The target was the DUF2845 domain-containing protein from Eubacteriales.

Target sequence: MTYWGWLLVGIALLLTALSGTQTSLCQRMRSIPVYRGLTYWEVQQIAKAAPTSITPCGEDTIRRWVSGRYQIALRFNRYDVCLGVEEEIDG

Starting binder sequence: NIIRRIIRRVIRKVRRRYRRIQQRLQQQEQQPHLSEREKRLFLLLLLEDLYEIIITILKGIVAILMVEYFEENGASEGAKKFAEDFALAVVDN

Co-folded model of the target and the binder:
């Protein structure tokens, strides 16, 4: 068996690591410098998940994403525009 | 045939990502008054999809080369089976 076959296995593993490195919810949400003004659609695309829970609060909604020990809750107005971060827990 | 299975899976994944890119481009044409932040977000999402397409194609190429190399060089039946199973796992992930 020549080393060329095992070199290809190594390259395949490297490519899998590059593809299989899914950023955590925490990393994705912290890449956003400003939440105010983002639409719900934009936030959901960055989070790559629907909110874990949605809680109505008057005309606003509070939408929460949970992944492991990380949680972030964002407040949205009736037009689905983010008003800011309601709560962020990393723990 | 293992090579055909690899190619089919690569094409399926690339087509799925390509459709997503087309949807994003069509959404942008329907909303031409995007803010600077929305443009940056659009570019980020587009770049992520393009990156995944490139990686998927590279994984397919390496998977095919790996299977063909083990077949051509008289690898044991166990090694050939490993190469086939590993190639499919790489493409599926």
């Amino acid at each position: 068996m020549t080393y060329w076959g095992w070199l290809l296995v190594g390259i395949a593993l490297l490519l899998t690591a590059l593809s299989g490195t899914q950023t955590s919810l925490c990393q994705r949400m912290r890449s956003i410098p400003v939440y105010r003004g983002l639409t719900y659609w934009e936030v959901q695309q960055i989070a790559k998940a629907a909110p874990t829970s949605i809680t109505p609060c008057g005309e606003d909604t509070i939408r929460r994403w949970v992944s492991g020990r990380y949680q972030i809750a964002l407040r949205f107005n009736r037009y689905d525009v983010c008003l800011g971060v309601e709560e962020e827990i990393d723990g | 045939n293992i090579i055909r299975r690899i190619i089919r899976r690569v094409i399926r994944k690339v087509r799925r990502r390509y459709r997503r890119i087309q949807q994003r481009l069509q959404q942008q044409e329907q909303q031409p008054h995007l803010s600077e932040r929305e443009k940056r977000l659009f570019l980020l999402l587009l770049l992520e999809d393009l990156y995944e397409i490139i990686i998927t194609i590279l994984k397919g190429i390496v998977a095919i080369l790996m299977v063909e190399y083990f077949e051509e060089n008289g690898a044991s039946e166990g090694a050939k089976k490993f190469a086939e199973d590993f190639a499919l796992a790489v493409v599926d992930n």

All structures and outcomes described here were computed, not measured.

## Candidate 1: L65 and M66

The starting binder, the first template, had no reliable pose, so its contacts were unknown. L65→K and M66→H replaced hydrophobic side chains in its helix 2 with polar ones. The predicted verdict was worse binding. The pose remained uncertain, leaving no contacts to explain why.

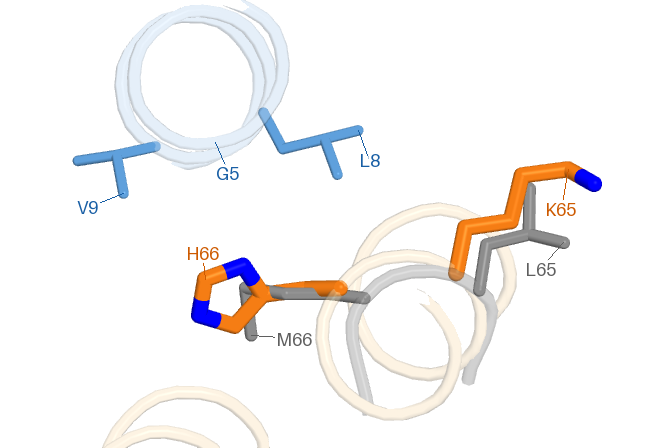
Binder mutations L65→K and M66→H near target G5, L8 and V9, with the old binder overlaid on the new pose (old side chains gray, new ones orange, target residues blue). These views use one predicted model apiece and draw its polar contacts as dashes; the discussion ignores those that don't recur across predictions.

## Candidate 2: along helix 2

For E52→D, I55→K, L58→V and Y69→H together, predicted binding was lower than the template's. Again there was no trustworthy pose to interpret.

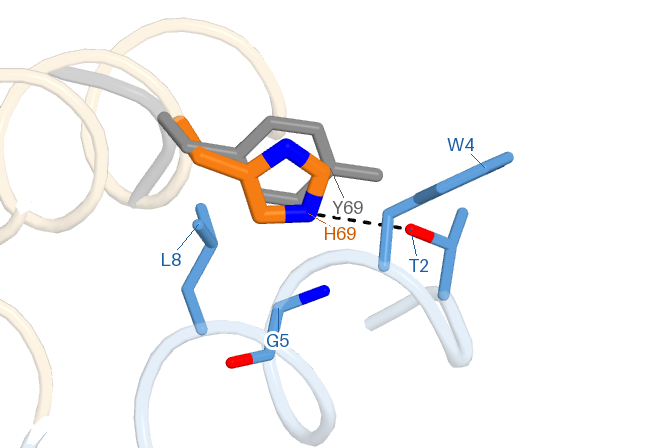
Binder Y69→H near target T2, W4, G5 and L8.

## Candidate 3: helix 2 and the tail

I55→K and F70→V in the binder's helix 2, with N93→I at its end, were expected to weaken binding. The pose was still unresolved, and the starting sequence remained the template.

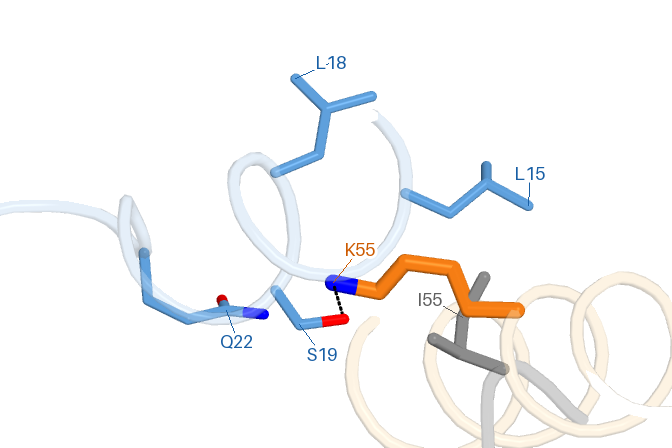
Binder I55→K near target L15, L18, S19 and Q22.

## Candidate 4: Q23, Q31 and M66

Q23→L in the binder's helix 1, Q31→N in the following loop and M66→I in helix 2 came next. Predicted binding improved greatly, and this became the template.

A defined pose emerged, with L23 against target E42 and I46, N31 against target P33, and I66 against target L8 and V9. Leucine and isoleucine plausibly suited these partly or wholly hydrophobic patches, though no mutation could be credited alone.

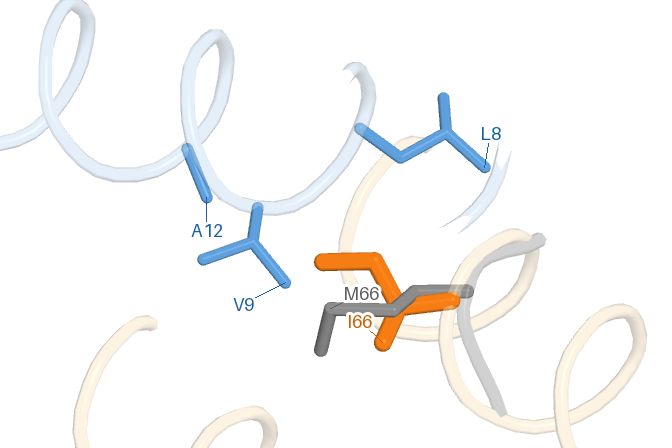
Binder M66→I near target L8, V9 and A12, with the old binder overlaid on the new pose.

## Candidate 5: helix 1

R20→T replaced an arginine that hydrogen-bonded to the backbone of target Q45 but pressed against the like-charged target K48. Q28→L changed a residue without steady contact. Computed binding was higher, and both mutations were kept.

T20 rested on target I46, L28 stayed out of contact, and binder Y69 lost its packing on target T2. Relief of charge repulsion may have outweighed the lost hydrogen bond.

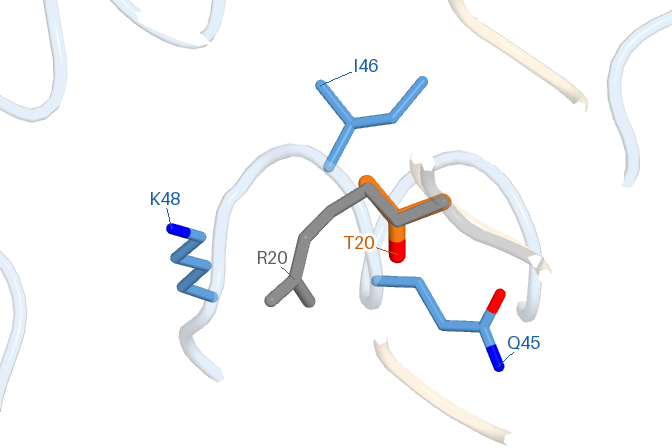
Binder R20→T near target Q45, I46 and K48.

## Candidate 6: I3 and L25

I3→K and L25→R put positive charges at helix 1 positions that had no stable hold on the target. The pair was expected to weaken binding and was dropped. Neither new residue engaged the target, so contacts did not explain the decline.

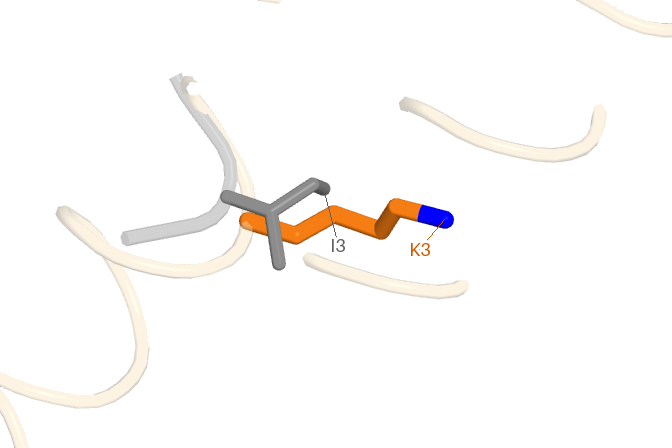
Binder I3→K, with no target residue close enough to draw.

## Candidate 7: D49 and F86

D49→Y replaced a salt-bridge partner of target K48, while F86→W enlarged a helix 3 ring lying on target V9, A12 and L13. The predicted verdict was much worse binding.

Y49 merely packed against K48. W86 lost target L13, and binder V90 lost target A12, although binder R24 gained target S31 and I46. The missing charge pair, an oversized ring, or both were probably responsible.

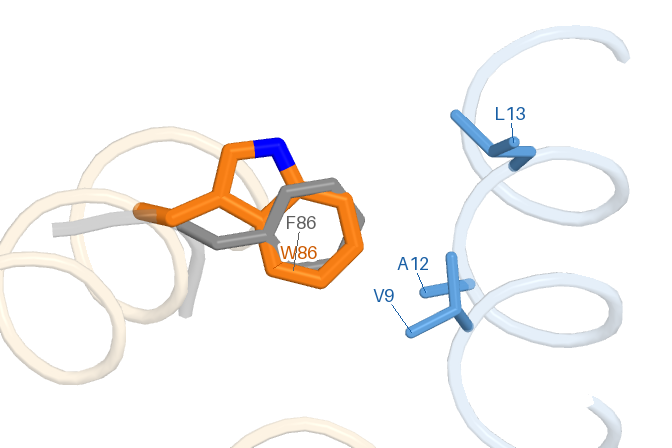
Binder F86→W near target V9, A12 and L13.

## Candidate 8: L44 and Y69

Binder L44 rested on target T23, while Y69 covered target W4 and G5 and hydrogen-bonded to the backbone of target M1. For L44→D with Y69→Q, predicted binding was far lower.

D44 made no lasting contact, and Q69 kept the packing without the hydrogen bond. Both substitutions gave up nonpolar surface, a likely cost.

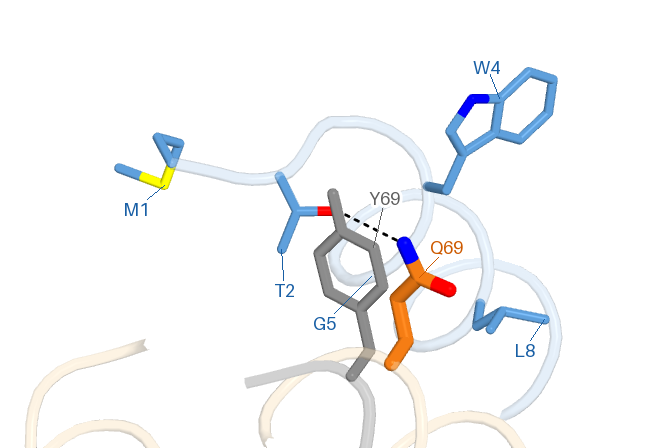
Binder Y69→Q near target M1, T2, W4, G5 and L8.

## Candidate 9: helices 1 and 2

R19→E, L23→A, L45→Q and I55→V came together. Binder R19 had grazed target W41 and Q45; L23 had packed on target E42 and I46, L45 on target T23 and R28, and I55 on target S19. The set was expected to weaken binding greatly.

The pose shifted. E19 and A23 had no steady contacts, V55 kept S19, and Q45 of the binder only brushed target Q45, I46 and K48. New hydrogen bonds from binder R24 and Q27 to target Q45 apparently could not replace the leucines' packing.

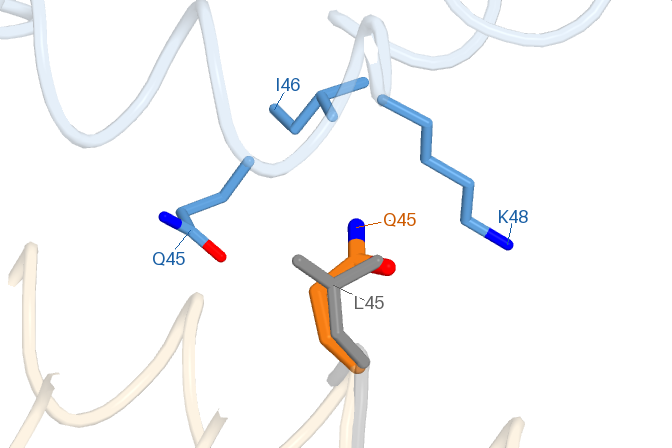
Binder L45→Q near target Q45, I46 and K48, with the old binder overlaid on the new pose.

## Candidate 10: Q27, F42 and K80

Q27→F altered a residue resting on target P33, while F42→S and K80→R altered residues without steady contacts. Predicted binding worsened, and the template stood.

F27 lay on target S31 and P33, S42 and R80 remained uninvolved, and binder R19 gained a salt bridge with target E42. However, binder N31 lost P33 and binder L41 lost S31. These mixed changes singled out no cause.

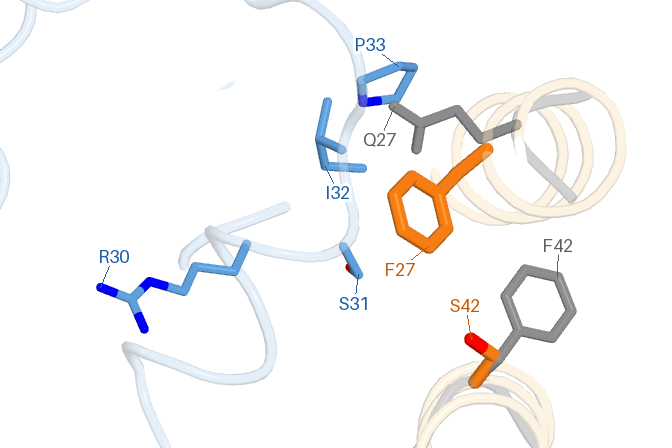
Binder Q27→F and F42→S near target R30, S31, I32 and P33, with the old binder overlaid on the new pose.

## Candidate 11: K13, R37, E38 and V62

K13→R, R37→K and E38→M changed residues lacking regular target contact, and V62→T changed one packed on target I11, A12 and L15. Modelled binding was higher, and all four entered the template.

M38 and binder F42 now met target S31, while R13 and K37 stayed out of contact. T62, branched like valine and similar in size, kept I11 and A12 but not L15. The added packing around S31 may have supplied the gain.

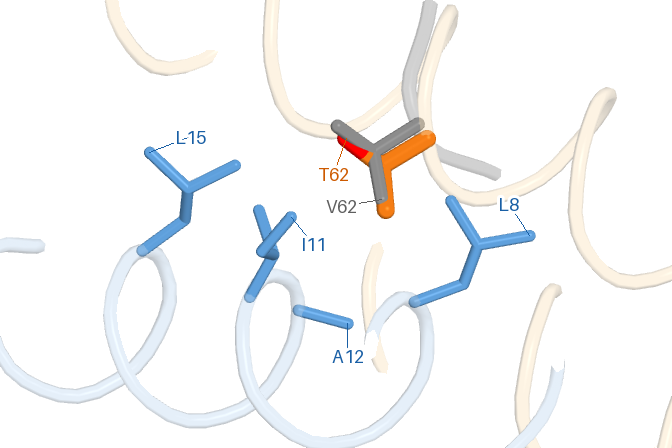
Binder V62→T near target L8, I11, A12 and L15.

## Candidate 12: across the binder

R24→A, M38→G, F70→K and N93→P were combined. Binder R24 had sat near the like-charged target K48, M38 on target S31 and F70 on target G5, while N93 skimmed target T16 and S19. The set was expected to weaken binding sharply.

No reliable pose survived. Lost hydrophobic packing and a helix-destabilizing glycine were possible causes, but neither could be confirmed.

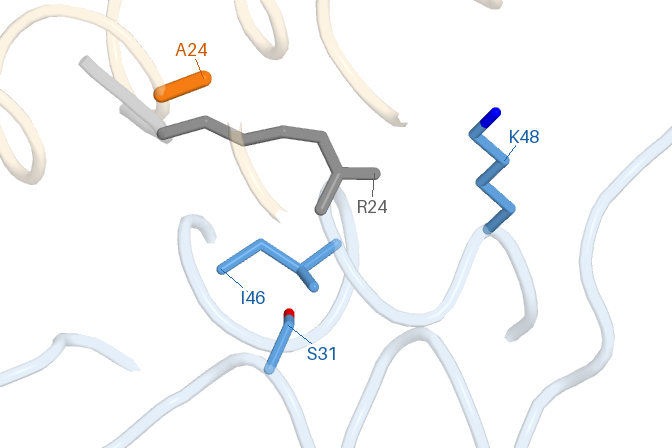
Binder R24→A near target S31, I46 and K48.

## Candidate 13: T20 and Y69

T20→R restored arginine where threonine now lightly touched target Q45 and I46. Y69→W enlarged the ring on target T2, W4 and G5. The predicted verdict was much worse binding.

W69 kept those partners, but R20 again approached the positive target K48. The pose shifted, with binder R16 and R17 losing their packing and binder Q27 and F42 meeting target W41. Repulsion was a plausible cause, consistent with candidate 5, though the tryptophan may have contributed.

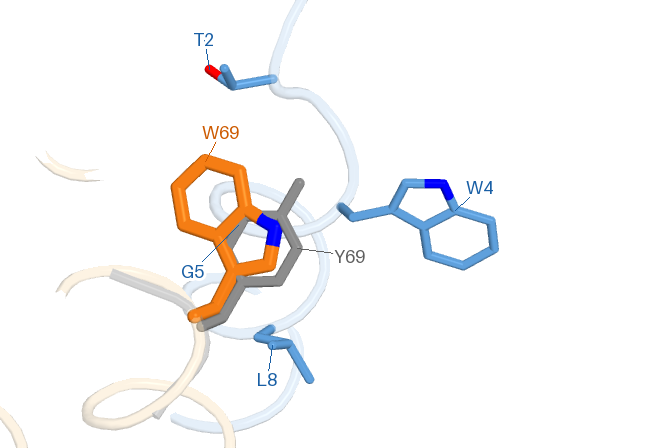
Binder Y69→W near target T2, W4, G5 and L8, with the old binder overlaid on the new pose.

## Candidate 14: Q27, L41 and T62

Binder Q27 lay on target P33, L41 on target Q27 and S31, and T62 on target I11 and A12. For Q27→E, L41→V and T62→S, computed binding was far lower.

In a shifted pose, E27 met target W41, V41 met target I46, and S62 only grazed target A12 and L15. Smaller side chains at 41 and 62, and a charge beside proline, may have loosened the original fit.

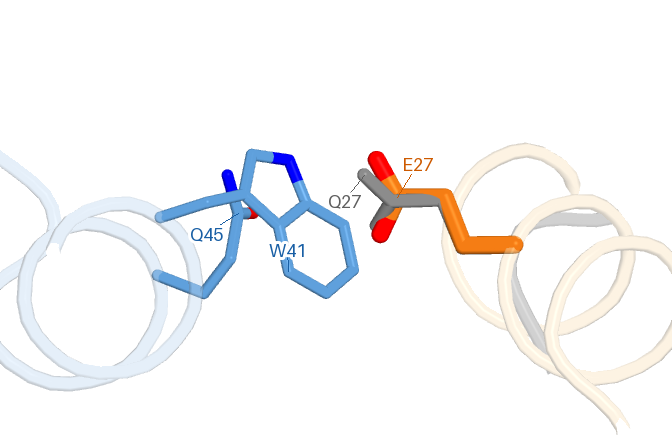
Binder Q27→E near target W41 and Q45, with the old binder overlaid on the new pose.

## Candidate 15: Q27 and L34

Q27→F returned, now with L34→M in the binder's loop. The glutamine had packed on target P33, which the leucine only brushed. The pair was expected to improve binding and became the template.

F27 nestled among target I32, P33, L38 and I46, and binder R24 gained I46. M34 made no steady contact, and binder N31, M38 and I55 lost packing. The ring probably suited this hydrophobic cluster, but candidate 10, where it reached less of the cluster, suggested that the benefit depended on the surrounding sequence.

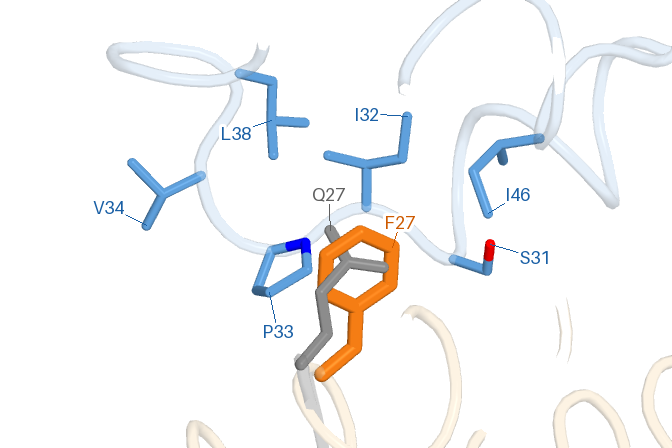
Binder Q27→F near target I32, P33, L38 and I46.

## Candidate 16: Y51 and Y69

Y51→I replaced a tyrosine that packed on target L18 and hydrogen-bonded to its backbone. Y69→W replaced one covering target W4, G5 and L8. Predicted binding worsened greatly.

I51, shorter and lacking a hydroxyl, lost contact, although binder I55 picked up L18. W69 traded L8 for target T2, and binder L23 and R24 lost target I46. Losing the Y51 anchor likely mattered, but the effect of tryptophan was never isolated.

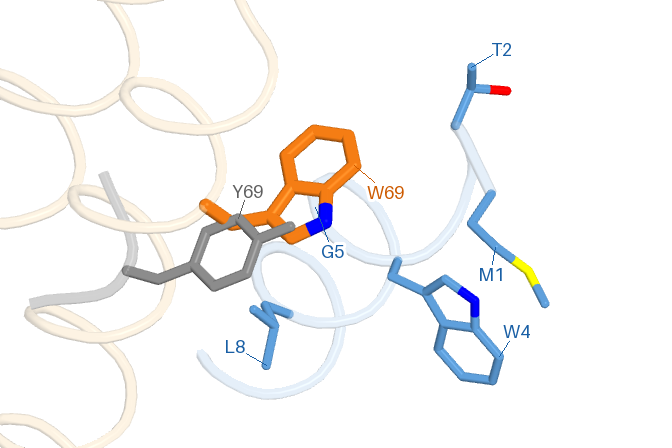
Binder Y69→W near target M1, T2, W4, G5 and L8.

## What the target favored

Candidate 15 was the best design, with a confidently modelled interface and far better predicted binding than the start. It carried the mutations of candidates 4, 5, 11 and 15.

Final binder sequence: NIIRRIIRRVIRRVRRRYRTIQLRLQFLEQNPHMSEKMKRLFLLLLLEDLYEIIITILKGITAILIVEYFEENGASEGAKKFAEDFALAVVDN

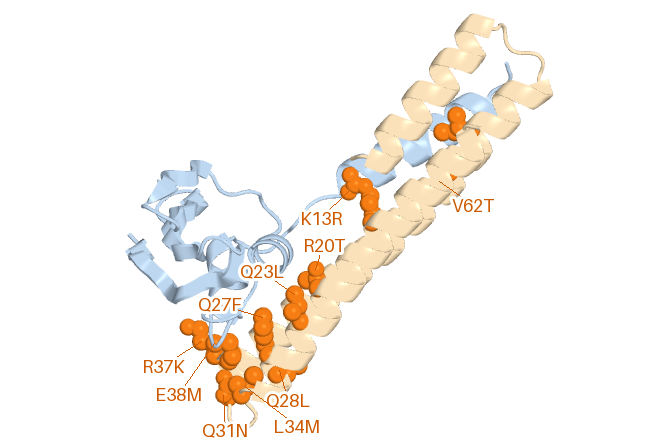
The final complex, with the target pale blue, the binder pale orange and side chains that differ from the start as orange spheres.

The predictions favored a largely nonpolar face along the target helix from W4 to L18. Binder L58, L65, I66 and V90 supplied aliphatic packing, T62 a small branched side chain, and Y69 and F86 aromatic rings. Binder L23 and F27 covered the hydrophobic patch around target I46, while L41, L44 and L45 lay against target T23, Q27 and R28.

Polar anchors completed the modelled interface. Binder Y51 hydrogen-bonded to the backbone of target L18, K59 to target S19, and E48 to target T21, Q22 and T23. The acidic binder residues E48, D49 and E52 paired with target K48.

Because mutations always came in groups, the cautions apply to combinations. The predictions disfavored designs that put arginine at binder position 20 near target K48, removed the acid at 49 or the tyrosine at 51, enlarged 69 or 86 to tryptophan, or made the packing leucines smaller or polar.